The starting design is an antibody Fv, a paired heavy and light variable domain, set against a largely helical face of an anti-sigma-factor antagonist from Ectothiorhodospiraceae. All structures and binding outcomes here are computer predictions, not measurements.

Target: MSRAGGKQAQLESTGEAGRFQLSGDLSFETVPGLWAEAERLFRGSGDVELDLGAVARTDSAGLALLVALTRRAAQHDQAIRFCHFPEQLRAMARLSGLADFLQLAPEKA

Starting design: VH: EVQLVQSGAEVKKPGASVKVSCEASGYTFTKHEMNWVRQATGQGPEWMGWMYAGRGITGYAQKFQGRVTLTGDTSISTAYMELSSLRSEDTAVYYCARANYDPDSFGGYYLDLWGRGTLVTVSS VL: DIVMTQSPSILSASVGDRVTITCRASQTIFLALAWYQQKPAEAPKLLIYKASSLYSGVPSRFSGSGSGTEFTLTISSLQPDDFGIYYCQQDLLLHWNFGQGTKVEIK

The two are predicted to dock like this:
């Protein structure tokens, strides 16, 4: 069974329909595997909510994963939402002009 | 026969706007991204923005933010690119191009179908 | 933005030569790279996608390789129909950036 980029990242169902969680490190090594898992898990799911609260470390590879997932969802007429978006990744998305594309909530307390 | 047919050449004065059309046929317009790319004489292609027609979701290159508007009319499978506040530097050939993807791997998107281009000339 | 840098800018070669064009990304783009050929007064034409996958109808003398930040396009035996400008392109962060181009001229 292929892993989502080594042993430090995972995408899995929460047990609630359409709700998933992503955990561990988002990196060059882990992102291709995570995307492959998303292709498998999100097929036939309807709308998707992806919880990022367990993401430990991330960089621009993590941003690239979220962009790819959003493009995939749009192409398949599927809505995707991210919750518990890490603040550092949110900052990268804003600097890259991607906050609206990723449908991120405004920065508020 | 899959194709993108663009509107004809335009001559504009500085400060005006131009709207280029791109009519898709032979495929399901609403299931693909449409991208707009321009190319000035002697220069490489320059991406301007994209639109997913099925949901009206758009993204724009930062250089064009605020001046470019991408729209679509799904009843006639046509995408539009409007560029405002034209300058002489906007003289270029403007292409529409369909993006497709490879579901088997990460990063499998590519521009596999291109219009013939629309020359827009901006001069006094 | 991810910057795509091609080399060489101009390549002069004879029919039958093996030619290689390189493309470097300013940060990793995994395999998210495509190669295009453009003839004068024509739109670009897709040759290679996903770094190494040959697009349908493209002659097998074209091949691509690489991943991450370094990529190559190879023409194993240059034909008269192959001169023109070649571009690499990436789409990883929705910014469809192209390289500046490599002009292939016949000697």
């Amino acid at each position: 069974m292929s892993r989502a980029g080594g042993k430090q990242a995972q995408l899995e169902s929460t047990g609630e329909a359409g709700r998933f969680q992503l955990s561990g490190d988002l990196s060059f090594e882990t992102v291709p595997g995570l995307w492959a898992e998303a292709e498998r898990l999100f097929r036939g799911s309807g709308d998707v909510e992806l919880d990022l609260g367990a993401v430990a470390r991330t960089d621009s590879a993590g941003l690239a994963l979220l962009v790819a997932l959003t493009r995939r969802a749009a192409q398949h007429d599927q809505a995707i939402r991210f919750c518990h978006f890490p603040e550092q990744l949110r900052a990268m998305a804003r600097l890259s002009g991607l906050a609206d594309f990723l449908q991120l909530a405004p920065e508020k307390a | 026969e899959v194709q993108l047919v663009q509107s004809g050449a335009e001559v504009k004065k500085p400060g005006a706007s131009v709207k280029v059309s791109c009519e898709a046929s032979g495929y399901t317009f609403t299931k693909h991204e449409m991208n707009w790319v321009r190319q000035a004489t002697g220069q490489g292609p320059e991406w301007m923005g994209w639109m997913y027609a099925g949901r009206g979701i758009t993204g724009y290159a930062q250089k064009f933010q605020g001046r470019v508007t991408l729209t679509g009319d799904t009843s006639i499978s046509t995408a539009y690119m409007e560029l405002s506040s034209l300058r002489s530097e906007d003289t270029a050939v403007y292409y529409c191009a369909r993006a497709n993807y490879d579901p088997d791997s990460f990063g499998g998107y590519y521009l596999d179908l291109w219009g013939r281009g629309t020359l827009v000339t901006v001069s006094s | 933005d991810i910057v795509m840098t091609q080399s060489p800018s101009i390549l002069s070669a004879s029919v039958g030569d093996r030619v290689t064009i390189t493309c470097r990304a300013s940060q990793t783009i995994f395999l998210a790279l495509a190669w295009y050929q453009q003839k004068p007064a024509e739109a670009p034409k897709l040759l290679i996608y996903k770094a190494s996958s040959l697009y349908s109808g493209v002659p097998s003398r074209f091949s691509g390789s690489g991943s991450g930040t370094e990529f190559t396009l190879t023409i194993s035996s240059l034909q008269p129909d192959d001169f023109g400008i070649y571009y690499c392109q990436q789409d990883l962060l929705l910014h469809w950036n192209f390289g500046q181009g490599t002009k292939v001229e016949i000697k």

The prefixes H: and L: mark the binder's heavy and light chains, each numbered sequentially, and unprefixed residues belong to the target. H:Phe106, in CDR-H3, lies among Val31, Trp35, Ala64, Leu65 and Ala68. H:Glu33 and L:Asp91 form salt bridges with Arg71. Leucines in CDR-L3 cover a nonpolar patch around Leu63 and Leu98, CDR-L1 rests on Phe28, and CDR-H2 reaches Ala74 and Phe101. Each trial modifies the working design, the best so far, and is compared with it.

The first trial makes the replacements H:Arg55 to Gly, H:Ser105 to Thr and L:Asp91 to Lys. The arginine hydrogen-bonds to Asp77's backbone, the serine grazes Trp35, and the aspartate pairs with Arg71. Together they seem to hurt predicted binding. Glycine loses the hydrogen bond, and lysine puts a positive charge beside Arg71, probably turning attraction into repulsion.

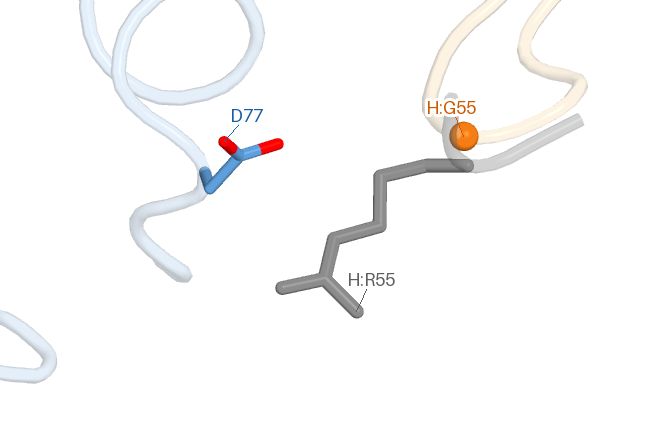
H:Arg55 to Gly near Asp77, with the old side chain gray, the new residue orange and the target blue. Each close-up shows one of several predicted models, with close polar atoms joined by dashes; the text counts only contacts that most of the models share.

Next come L:Leu92 to Met and L:Leu94 to Asn. The former leucine touches Ala64, the latter Val67, Arg71, Leu98 and Phe101. Predicted binding is essentially unchanged, and the working design stays. Methionine still reaches Ala64, while asparagine retains only Phe101, suggesting that some of L:Leu94's contacts are dispensable.

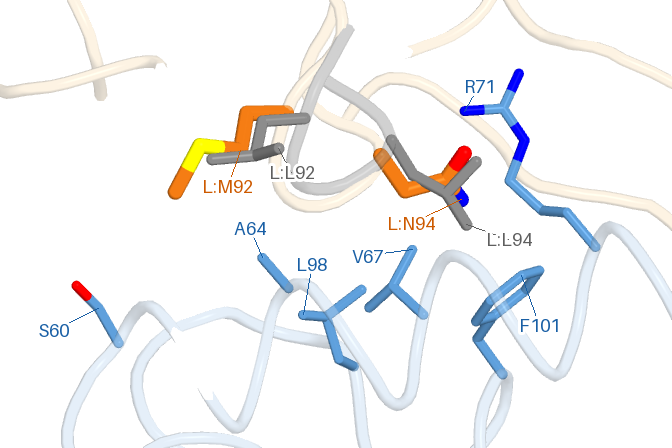
L:Leu92 to Met and L:Leu94 to Asn, with Ala64, Val67, Arg71, Leu98 and Phe101.

The third trial combines H:Phe29 to Leu, at a position without lasting target contact, with H:Pro103 to Ser, where proline brushes Trp35 and Glu39. The pair raises predicted affinity and is carried forward. H:Ser103 rests against Glu39 and makes a backbone hydrogen bond with Trp35, while H:Tyr109 gains a bond to Gln75. Removing proline's ring may let the loop settle closer, though H:Leu29 could contribute indirectly.

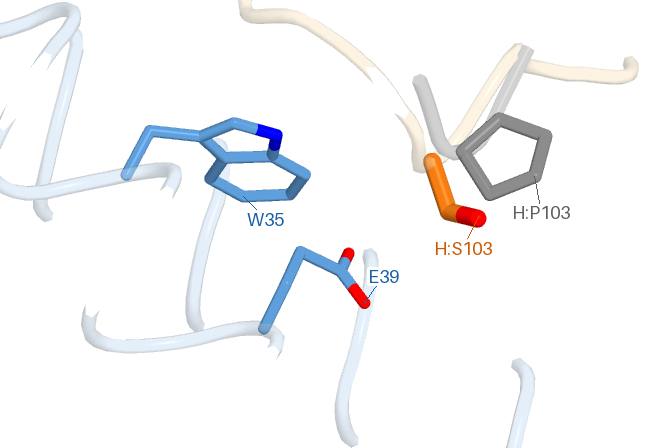
H:Pro103 to Ser beside Trp35 and Glu39.

The fourth trial tests H:Tyr52 to Phe, H:Tyr109 to Glu and L:Asp91 to Ala. H:Tyr52 touches Ala74 and Gln75, H:Tyr109 lies against Arg71 and bonds to Gln75, and L:Asp91 pairs with Arg71. The model makes this a likely setback. Glutamate forms a new salt bridge with Arg71, but apparently cannot offset losing the aspartate's bridge and the contacts of both tyrosines with Gln75.

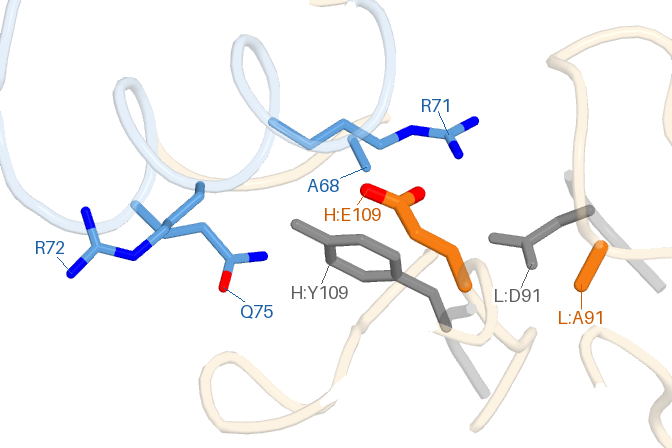
H:Tyr109 to Glu and L:Asp91 to Ala near Arg71 and Gln75.

The fifth trial brings H:Arg55 to Phe, H:Asn100 to Ser and L:Phe30 to Trp. Neither heavy-chain residue now holds a steady contact, while L:Phe30, in CDR-L1, touches Phe28, Val31, Pro32 and Ala61. The variant is expected to bind about as strongly as the working design and is set aside. Tryptophan adds Ala64 and a hydrogen bond to Phe28's backbone, and H:Phe55 reaches Ala74. Additional contacts need not bring a predicted gain.

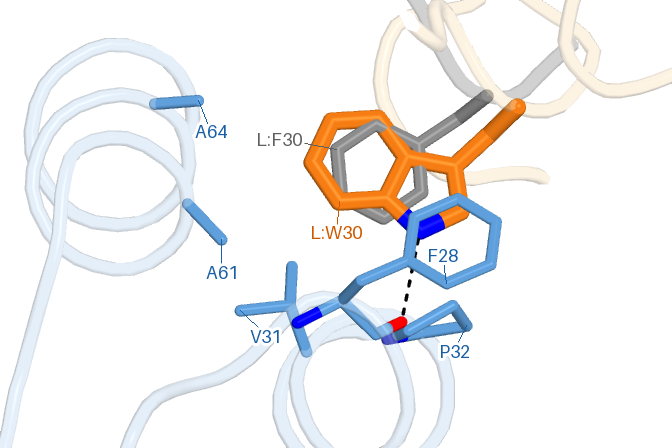
L:Phe30 to Trp among Phe28, Val31, Pro32, Ala61 and Ala64.

In the sixth trial, the replacements are H:Glu33 to Asp, H:Tyr101 to Asp and L:His95 to Asn. The glutamate pairs with Arg71, the tyrosine touches Trp35 and Gln75 and bonds to His76, and the histidine skims Ser96. They seem to hurt predicted binding badly. H:Asp33 keeps the salt bridge, but H:Asp101 only grazes Gln75, and neighboring hydrogen bonds disappear. Losing the tyrosine's broad ring is a plausible cause.

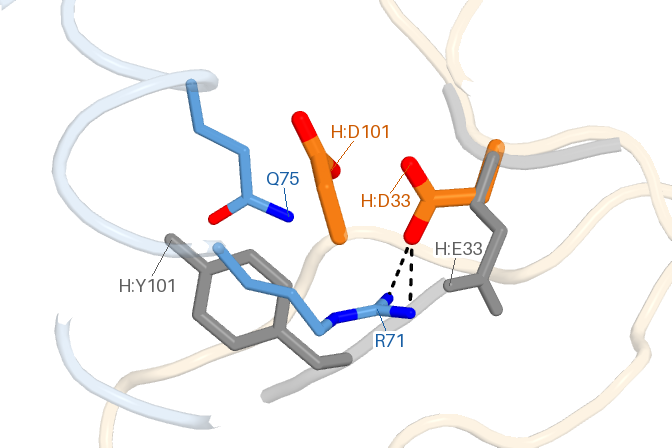
H:Tyr101 to Asp and H:Glu33 to Asp near Gln75 and Arg71, with the old binder overlaid on the new pose.

The seventh trial makes H:Phe106 to Trp, L:Leu93 to Ser and L:Leu94 to His. The phenylalanine occupies its nonpolar site beside Trp35, and the leucines cover Leu63, Ala64, Val67 and Leu98. Predicted binding deteriorates sharply. The model cannot place this binder reliably, so its contacts are unknown. Tryptophan may be too bulky, or the polar replacements may suit the oily patch poorly.

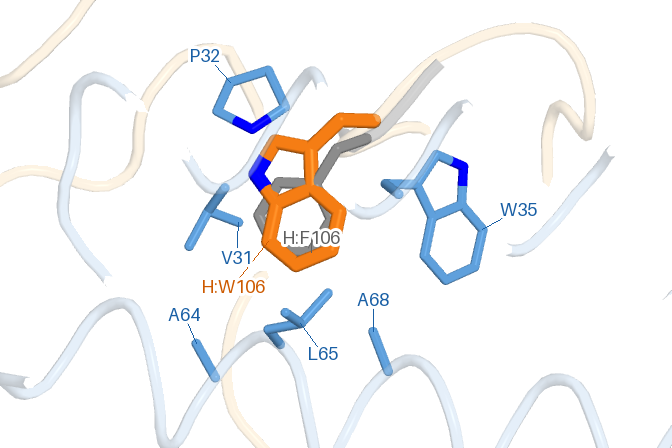
H:Phe106 to Trp, with Val31, Trp35, Ala64, Leu65 and Ala68.

The eighth trial joins H:Ala99 to Lys, H:Phe106 to Tyr, H:Tyr109 to Phe and L:Asp91 to Thr. The alanine brushes Gln75, H:Phe106 fills its site, and the other two engage Arg71. The combination greatly lowers predicted affinity. H:Tyr106 stays in place and bonds to the backbones of Ala64 and Leu65. However, H:Phe109 and L:Thr91 let go of Arg71 while lysine brings a like charge near it, which probably outweighs those bonds.

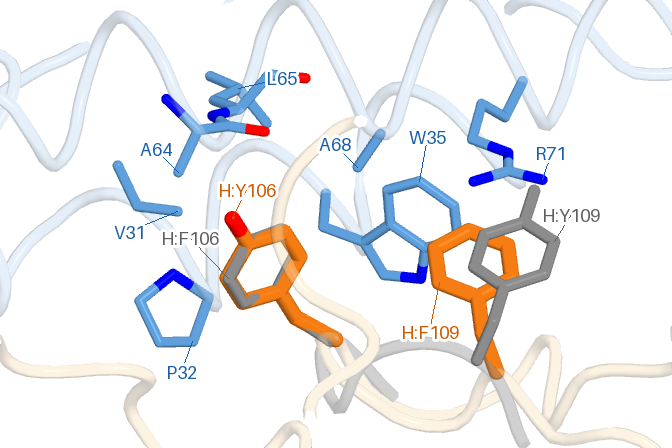
H:Phe106 to Tyr and H:Tyr109 to Phe, with Trp35, Ala64, Leu65, Ala68 and Arg71.

The ninth trial tests H:Tyr52 to Ile, H:Ile57 to Ser and L:His95 to Arg. The old residues touch Ala74 and Gln75, Phe101 and, faintly, Ser96, respectively. This is likely an improvement, by the model's estimate, and all three are kept. H:Ile52 takes over Phe101 from the shortened H:Ser57, and H:Arg55 bonds to Phe101's backbone. CDR-H2 may simply fit better, as L:Arg95 makes no stable contact.

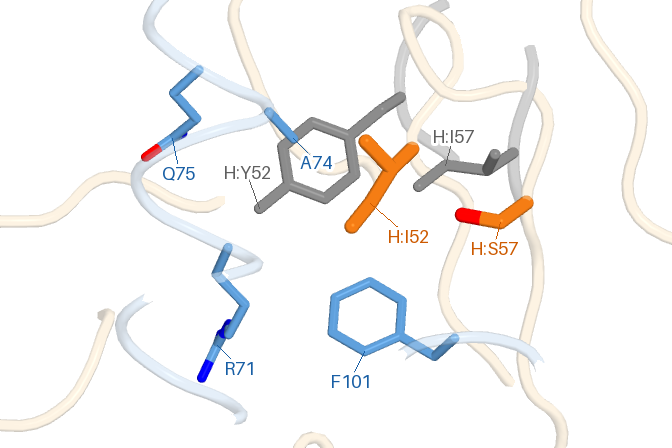
H:Tyr52 to Ile and H:Ile57 to Ser near Ala74, Gln75 and Phe101.

The tenth trial combines H:Trp50 to Asn, H:Tyr109 to Phe and L:Phe30 to Trp. H:Trp50 rests on Phe101, H:Tyr109 on Arg71 and Gln75, and L:Phe30 on the patch around Phe28. The variant is predicted to bind about as well as the working design, which stands. Asparagine nearly loses Phe101, H:Phe109 trades the Gln75 bond for contact with Ala68, and L:Trp30 again bonds to Phe28. These changes may cancel, or each may matter little.

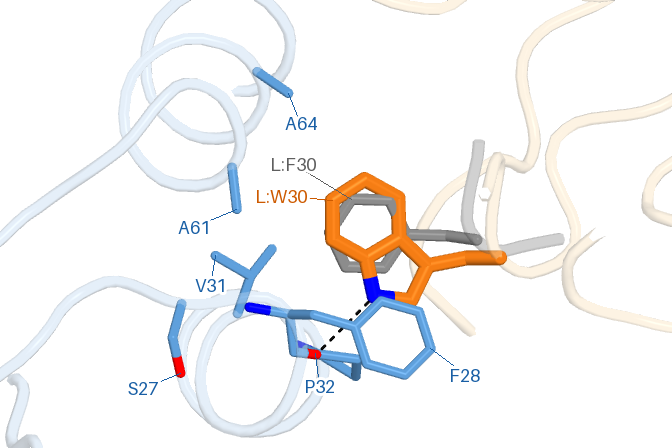
L:Phe30 to Trp beside Phe28, Val31, Pro32, Ala61 and Ala64.

The eleventh trial makes H:Ala99 to Leu, H:Ser105 to Phe, L:Leu93 to Ala and L:Leu94 to Ile. The heavy-chain residues make little or no contact, whereas L:Leu93 covers Leu63, Ala64 and Leu98, and L:Leu94 touches Val67, Arg71 and Phe101. Predicted binding appears to suffer greatly. The pose shifts, with L:Ile94 moving into L:Leu93's former place and H:Leu99 pressing on Arg71. Alanine is probably too small to hold the patch.

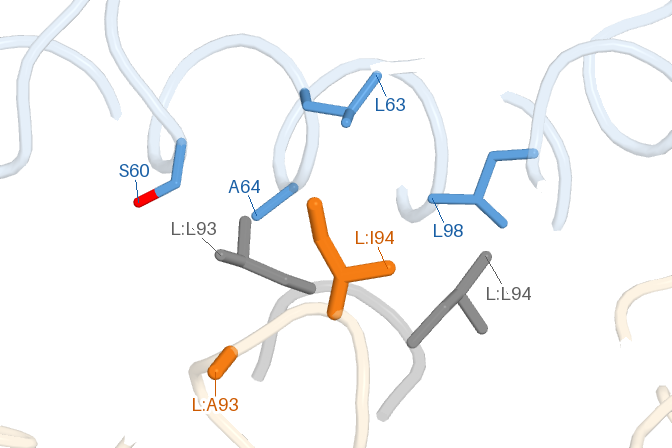
L:Leu93 to Ala and L:Leu94 to Ile near Leu63, Ala64 and Leu98, with the old binder overlaid on the new pose.

The twelfth trial brings L:Phe30 to Trp, L:Asp91 to Glu, L:Leu94 to Pro and L:Trp96 to Arg. L:Phe30 lies by Phe28, and the other three touch Arg71, the tryptophan only lightly. Predicted binding falls steeply. Glutamate keeps the charge but loses the salt bridge, proline reaches only Leu98, and L:Arg96 places a positive charge near Arg71. Since L:Trp30 was tolerated earlier, the CDR-L3 replacements are the likelier cause.

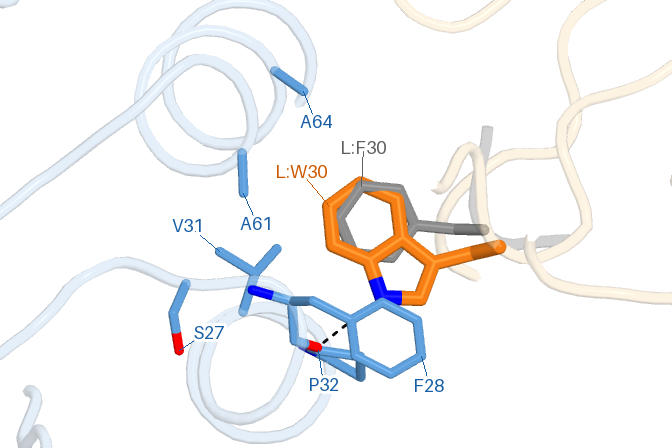
L:Phe30 to Trp, with Phe28, Val31, Pro32 and Ala61.

The thirteenth trial pairs H:Lys31 to Gly with H:Phe106 to Asp. The lysine now forms a salt bridge with Asp77, and the phenylalanine sits in its nonpolar site. Computed affinity drops a long way. The bridge disappears and aspartate only skims Trp35, presumably because a small charged group cannot replace a ring among hydrocarbon side chains.

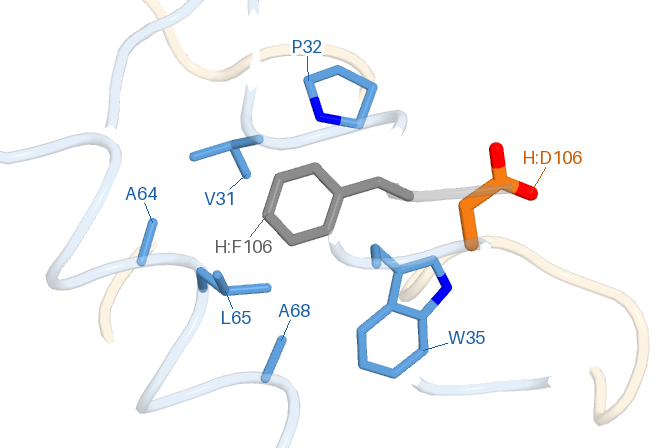
H:Phe106 to Asp, with Val31, Pro32, Trp35, Ala64, Leu65 and Ala68.

The fourteenth trial tests H:Ala53 to Ser, H:Ser105 to Asp, H:Gly107 to Pro and H:Tyr109 to Trp. The alanine and glycine lack steady contacts, the serine grazes Trp35, and the tyrosine engages Arg71 and Gln75. The set is a likely improvement in predicted binding and enters the working design. H:Asp105 makes a backbone hydrogen bond with Trp35, H:Pro107 nestles against that residue, and H:Trp109 adds Ala68 while keeping Arg71 and Gln75. H:Arg55 also gains bonds to the backbones of Ile80 and Leu102. A stiffer, better-fitting CDR-H3 may be responsible, though no replacement is tested alone.

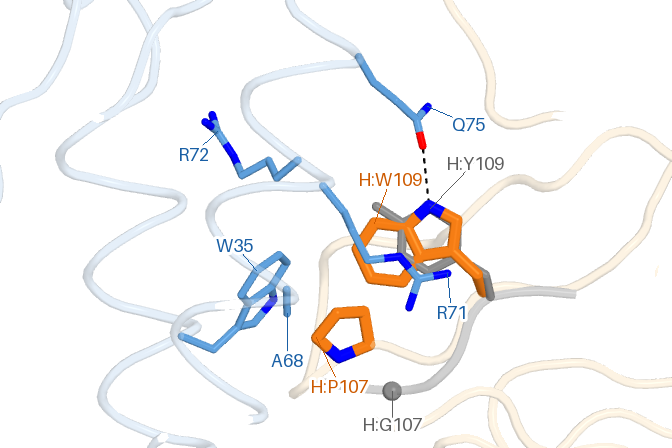
H:Tyr109 to Trp and H:Gly107 to Pro, with Trp35, Ala68, Arg71 and Gln75.

The fifteenth trial makes H:Tyr101 to Arg, H:Trp109 to Val and L:Thr28 to Tyr. The tyrosine touches Trp35, Gln75 and His76, the tryptophan spans Ala68, Arg71 and Gln75, and the threonine meets Phe28. The variant is predicted to bind far less strongly than the working design. Arginine gains a salt bridge with Glu39 but sits near positive Arg72, and valine retains only Arg71. The loss of both aromatic rings probably contributes.

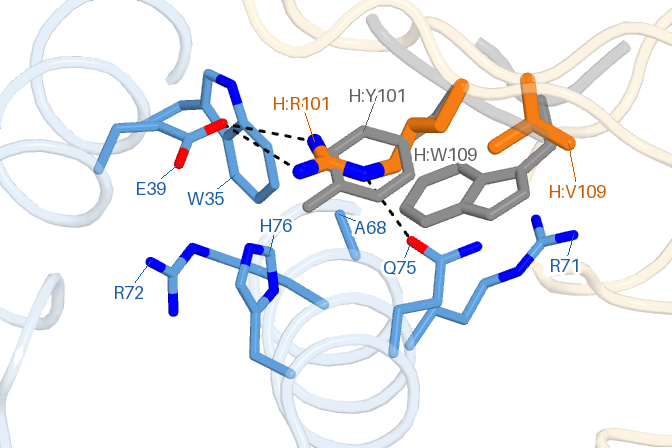
H:Tyr101 to Arg and H:Trp109 to Val, with Trp35, Glu39, Arg71, Arg72 and Gln75.

The best design comes from the fourteenth trial and includes the replacements from the third and ninth. It is predicted to bind far better than the start, with a confidently modelled interface.

Final design: VH: EVQLVQSGAEVKKPGASVKVSCEASGYTLTKHEMNWVRQATGQGPEWMGWMISGRGSTGYAQKFQGRVTLTGDTSISTAYMELSSLRSEDTAVYYCARANYDSDDFPGWYLDLWGRGTLVTVSS VL: DIVMTQSPSILSASVGDRVTITCRASQTIFLALAWYQQKPAEAPKLLIYKASSLYSGVPSRFSGSGSGTEFTLTISSLQPDDFGIYYCQQDLLLRWNFGQGTKVEIK

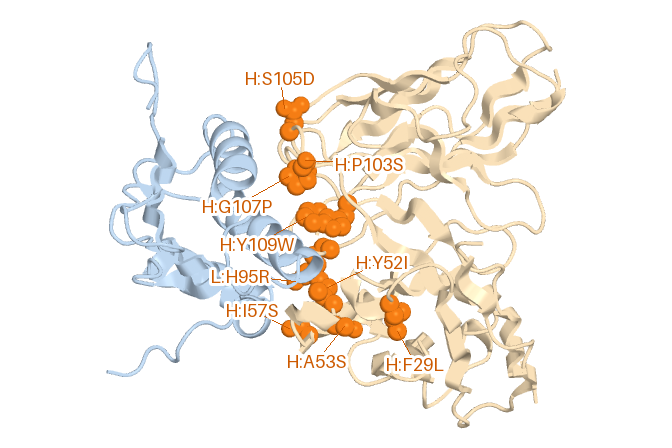
The final complex, with the target pale blue, the binder pale orange and side chains that differ from the start as orange spheres.

Because the replacements came in groups, the lessons for single positions are inferences. The predictions favor phenylalanine at H:106 for the nonpolar site beside Trp35, and leucine at L:93 over Leu63, Ala64 and Leu98. They favor surrounding Arg71 with the acids H:Glu33 and L:Asp91 and an aromatic ring at H:109, tryptophan in the best design. Every variant lacking L:Asp91 fares worse, even the one with glutamate. H:Tyr101 suits Gln75 and His76, while H:Ser103, H:Asp105 and H:Pro107 fit around Trp35, and H:Ile52 and H:Arg55 engage Phe101. L:30 accepts either phenylalanine or tryptophan. The predictions argue against new positive charges beside Arg71, charged replacements at H:101 or H:106, and small side chains at L:93.